# Fitting a nanobody to helices of alanine and acid

Alanine offers a binder little to grip, while aspartate and glutamate are costly to bury without a polar partner. This largely helical site on a 4-oxalocrotonate tautomerase-like domain-containing protein from Burkholderiaceae mixes both kinds of residue, and a nanobody has to accommodate them together. All structures and binding effects here are computed predictions, with no experimental measurement behind them.

Target sequence: MPTLEVYLPQGHADDRKASLIQGLTQATVDAIGAPAESVRILLSELPATNIGLGGKLTPAGLPVIIAILIAGRTDAQKEALIAALSETSVAVLDVPLQATRVIIKDIPNTSFGLGGQTARALGR

Starting nanobody: QVQLVESGGGMVQPGGSLRLSCAASGFTSNYISDSWVRRAPGKGPEWVSTIWRLGIIIYYADSVKGRFTISRDNAKNTLYLQMNSLKPEDTALYYCARQYYDKSTHKFKDHWGQGTQVTVSS

Numbering runs sequentially along each chain, without an antibody scheme. Every replacement is in the nanobody's binding loops (CDRs) and is compared with the best design so far.

## Step 1: Asparagine 30 to glycine

Changing asparagine 30 to glycine leaves predicted binding about the same, so the starting design stays. In CDR1, Asn30 rests against the target's Ala91, which glycine only grazes. Elsewhere, the binder's Phe108 gains target Gln22, while its Leu54 loses target Leu97.

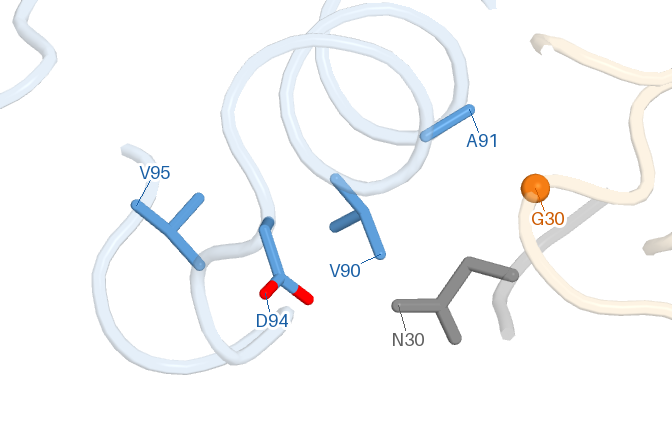
Asparagine 30 to glycine near target Ala91 and Asp94, with the old side chain gray, the new one orange and target residues blue. In every panel, a dashed line is a polar contact in that particular model; the text counts only contacts that most of the models share.

## Step 2: Tyrosine 101 to histidine

Tyrosine 101 to histidine gives a comparable predicted binder and is not kept. This CDR3 tyrosine lies against the target's Ser19, Ala91 and Val92. Histidine keeps the two nonpolar contacts and hydrogen-bonds to Ser19, while the binder's His106 loses its backbone bond to that serine, perhaps an even trade.

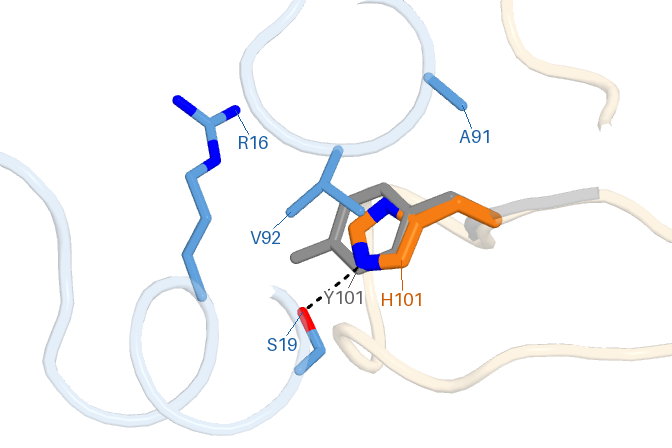
Tyrosine 101 to histidine, with target Ser19, Ala91 and Val92.

## Step 3: Isoleucine 56 to valine

With isoleucine 56 changed to valine, the modelled interaction holds steady, and isoleucine stays. Both side chains reach from CDR2 to the target's Glu79 and Ala83, and valine also meets Ala80. The extra carbon appears dispensable.

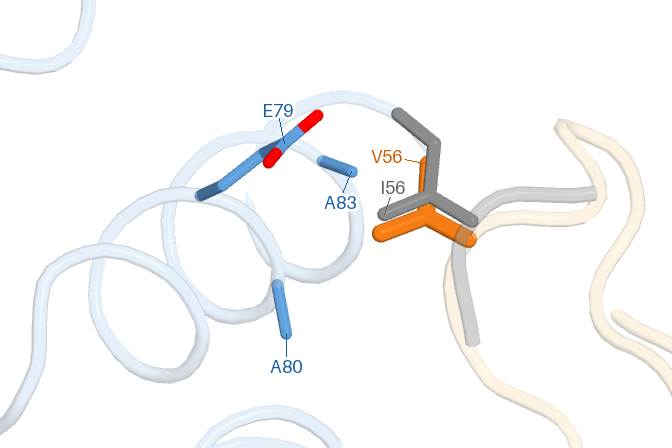
Isoleucine 56 to valine, with target Glu79, Ala80 and Ala83.

## Step 4: Tyrosine 101 to aspartate

Tyrosine 101 to aspartate makes the nanobody far less likely to bind, by the model, and is dropped. No reliable bound arrangement emerges. Tyrosine and histidine both cover the target's Ala91 and Val92 with a ring, and a short, charged side chain probably suits that nonpolar patch poorly.

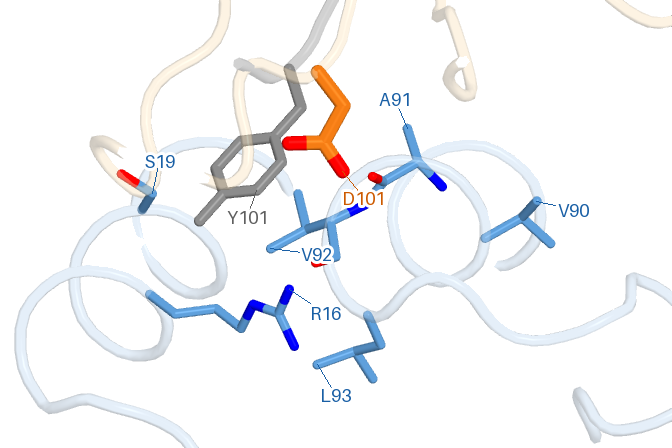
Tyrosine 101 to aspartate, laid onto the earlier design's pose, with target Ser19, Ala91 and Val92.

## Step 5: Tyrosine 59 to tryptophan

Predicted binding hardly moves on changing tyrosine 59 to tryptophan, so tyrosine remains. Where this CDR2 tyrosine just brushes the target's Asp30, tryptophan leans on it and hydrogen-bonds to its backbone. Added contacts do not guarantee a better prediction.

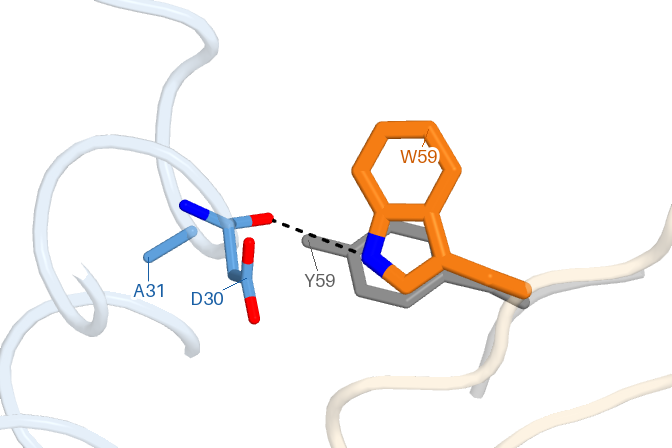
Tyrosine 59 to tryptophan, with target Asp30 and Ala31.

## Step 6: Histidine 106 to glycine

Histidine 106 to glycine weakens the modelled interaction and is set aside. The backbone hydrogen bond to the target's Ser19 survives, but this CDR3 position loses Ala13, Asp15 and Arg16, which likely explains the decline. The binder's Leu54 also loses target Leu97.

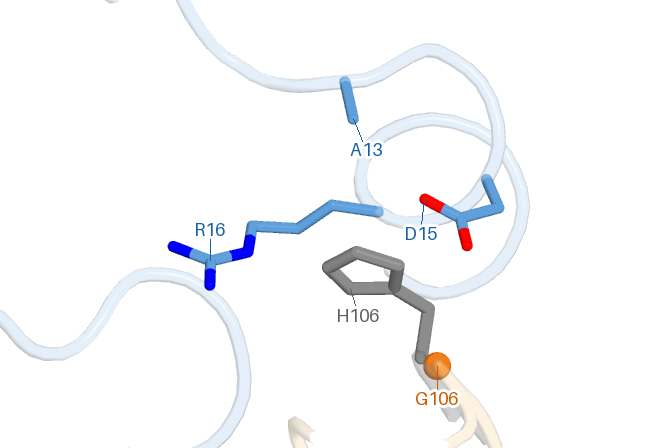
Histidine 106 to glycine, with target Ala13, Asp15 and Arg16.

## Step 7: Isoleucine 32 to valine

Isoleucine 32 to valine leaves the design about as likely to bind, by the model, and is not adopted. Ile32 in CDR1 sits against the target's Ala91, whereas valine only skims it and Glu87. Nearby, the binder's Ile57 gains target Asp30, and CDR2 loses contacts with target Ala83, Ala84 and Leu97, at no evident net cost.

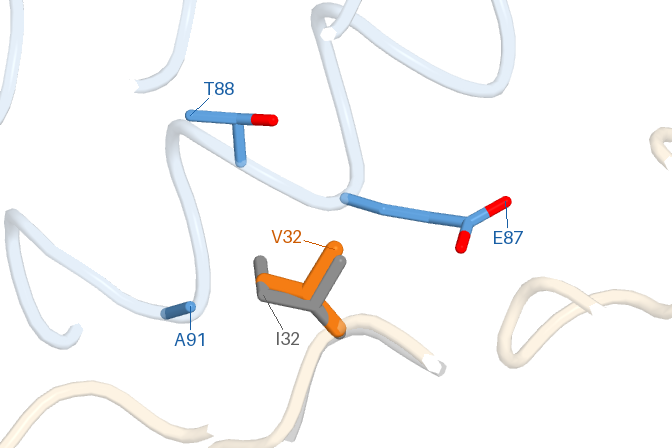
Isoleucine 32 to valine, with target Glu87, Thr88 and Ala91.

## Step 8: Phenylalanine 108 to glycine

Changing phenylalanine 108 to glycine yields a far poorer predicted binder, so phenylalanine stays. Its ring extends from CDR3 across the target's Ser19, Gly23 and Val92, and without it the model cannot place the nanobody with confidence. A glycine in a helix leaves a shallow hollow, which the ring plausibly fills at Gly23.

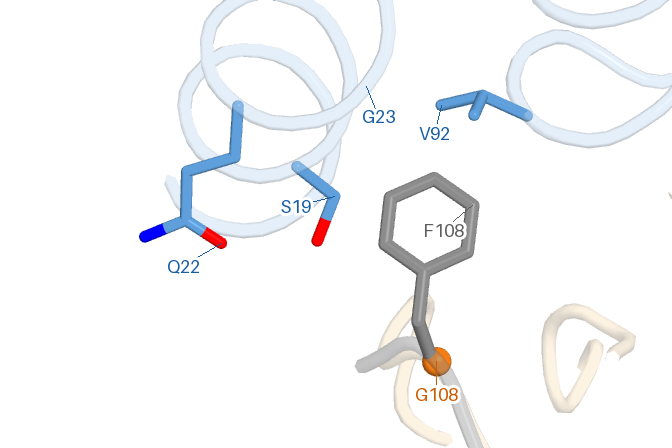
Phenylalanine 108 to glycine, with target Ser19, Gly23 and Val92.

## Step 9: Tryptophan 52 to tyrosine

Tryptophan 52 to tyrosine makes the modelled interaction much weaker and is discarded. Trp52 in CDR2 spans two target helices, touching Ala27 and Asp30 on one and Ala84 and Glu87 on the other. Tyrosine's single ring may bridge them less well, though there is no dependable complex to inspect.

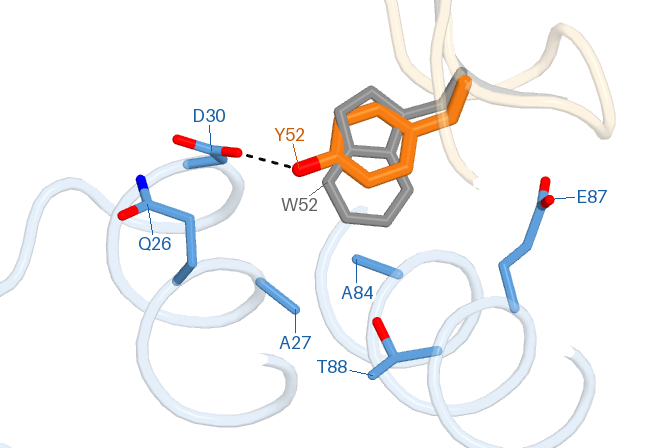
Tryptophan 52 to tyrosine, with target Ala27, Asp30, Ala84 and Glu87.

## Step 10: Isoleucine 57 to valine

Isoleucine 57 to valine gives a better predicted binder, which becomes the best design so far. This CDR2 isoleucine touches the target's Ala80 and Ala84, while valine retains only Ala80. The lost contact does not explain the gain, although a smaller side chain may sit more easily against the helix.

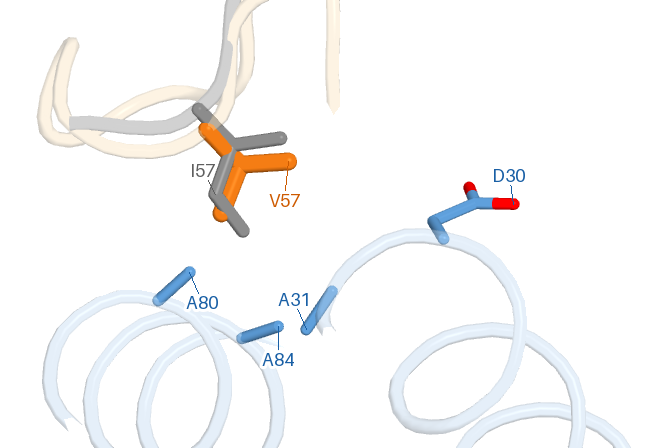
Isoleucine 57 to valine, with target Asp30, Ala80 and Ala84.

## Step 11: Phenylalanine 108 to threonine

With phenylalanine 108 changed to threonine, binding is far less likely, by the model, and the replacement is dropped. No convincing complex is predicted. Small, polar threonine presumably shares glycine's inability to cover the target's Ser19, Gly23 and Val92.

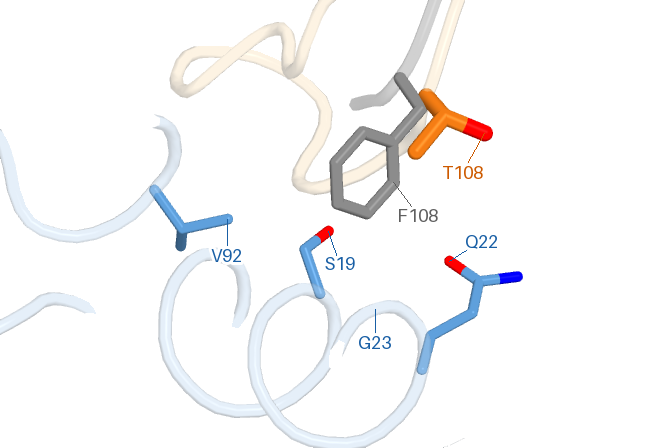
Phenylalanine 108 to threonine, laid onto the earlier design's pose, with target Ser19, Gly23 and Val92.

## Step 12: Histidine 106 to threonine

Histidine 106 to threonine leaves the modelled interaction essentially unchanged, so histidine remains. In the current design it touches the target's Asp15 and Arg16. Threonine loses Arg16 but keeps Asp15 and the backbone bond to Ser19. Set beside glycine's result, this suggests that a modest side chain is enough.

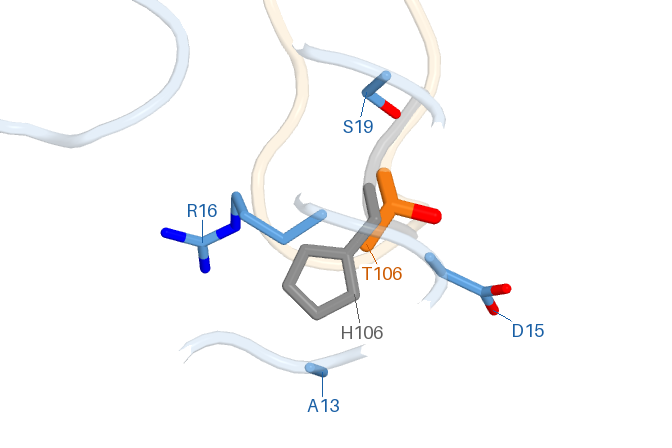
Histidine 106 to threonine, with target Asp15, Arg16 and Ser19.

## Step 13: Valine 57 to tyrosine

Valine 57 to tyrosine produces a much poorer predicted binder, and valine stays. Valine sits against the target's Ala80, while the tyrosine variant has no trustworthy placement. With valine ahead of isoleucine and tyrosine far behind, limited room is a reasonable inference.

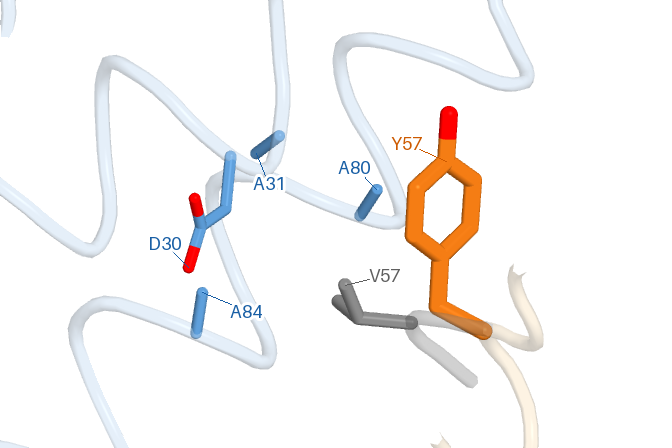
Valine 57 to tyrosine, with target Asp30, Ala80 and Ala84.

## Step 14: Asparagine 30 to arginine

Changing asparagine 30 to arginine makes little difference to predicted binding and is not carried forward. Arginine preserves the contact with the target's Ala91 and adds a salt bridge to Asp94. The cost of stripping water from the charges and fixing a flexible side chain may cancel the attraction.

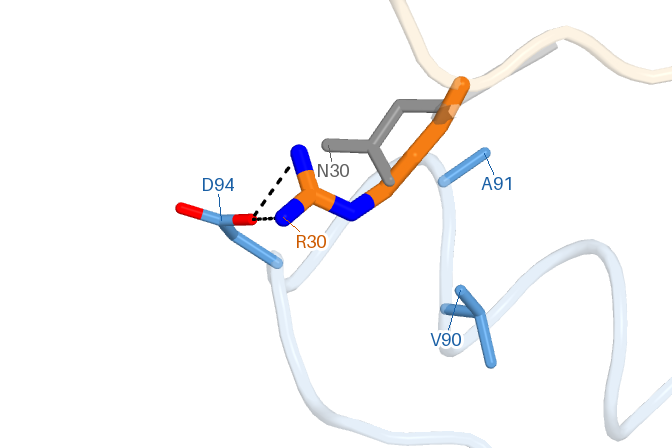
Asparagine 30 to arginine, with target Val90, Ala91 and Asp94.

## Step 15: Asparagine 30 to glycine

Asparagine 30 to glycine, now alongside Val57, strengthens the modelled interaction and is kept. As in step 1, glycine all but gives up the target's Ala91, so the contacts do not explain the improvement. A replacement that is neutral in one design can evidently fare differently in another.

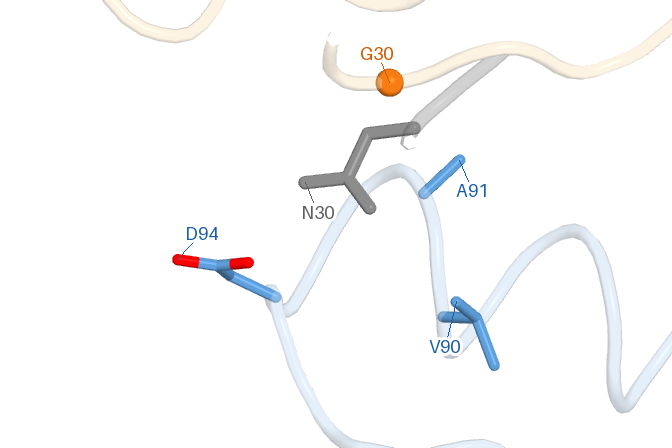
Asparagine 30 to glycine, with target Val90, Ala91 and Asp94.

## Step 16: Tryptophan 52 to arginine

Tryptophan 52 to arginine makes the nanobody more likely to bind, by the model, and is kept. Tryptophan touches the target's Ala27, Asp30, Ala84 and Glu87, and by now hydrogen-bonds to Asp30. Arginine still lies against both alanines, forms salt bridges with both acids, and hydrogen-bonds to Thr88 and the backbone of Ala84. Its hydrocarbon stem and charged tip seem to match this mixed surface, offering reach and charge that tyrosine lacks.

Elsewhere, the binder's Arg53 exchanges its backbone hydrogen bond to target Glu87 for a packing contact. Its Leu54 gains target Ala83, and its His106 regains target Ala13.

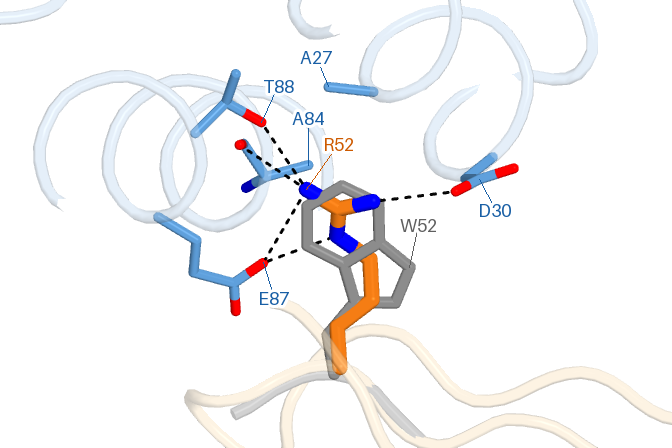
Tryptophan 52 to arginine, with target Ala27, Asp30, Ala84, Glu87 and Thr88.

## What this target wants from a binder

The best design overall carries Gly30, Arg52 and Val57. It is a far better predicted binder than the start, and its interface is modelled with confidence.

Final nanobody: QVQLVESGGGMVQPGGSLRLSCAASGFTSGYISDSWVRRAPGKGPEWVSTIRRLGIVIYYADSVKGRFTISRDNAKNTLYLQMNSLKPEDTALYYCARQYYDKSTHKFKDHWGQGTQVTVSS

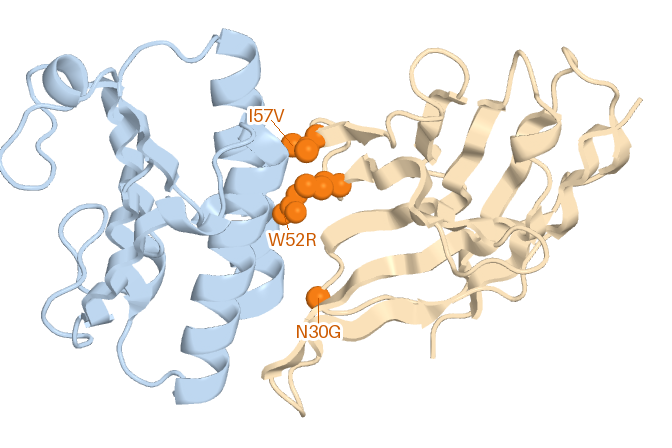
The whole final complex, with the target pale blue, the binder pale orange and side chains that differ from the start as orange spheres.

The predictions favor an interface built on binder positions 52, 101 and 108. At 52 they prefer arginine, linking the target's Asp30 and Glu87, with tryptophan a workable second. At 101 they favor a ring, tyrosine or histidine, over target Ala91 and Val92, and at 108 phenylalanine over target Gly23.

Around that core, they favor a small nonpolar side chain at 57, histidine or threonine at 106, and glycine at 30 once Val57 is present. The conservative replacements tried at 32, 56 and 59 matter little.

The predictions argue against tyrosine at 52 or 57, aspartate at 101, glycine at 106 and small side chains at 108. They reward added charge selectively: the arginine that pairs with two acids and fits against the neighboring alanines helps, while the one that adds only a salt bridge to target Asp94 does not.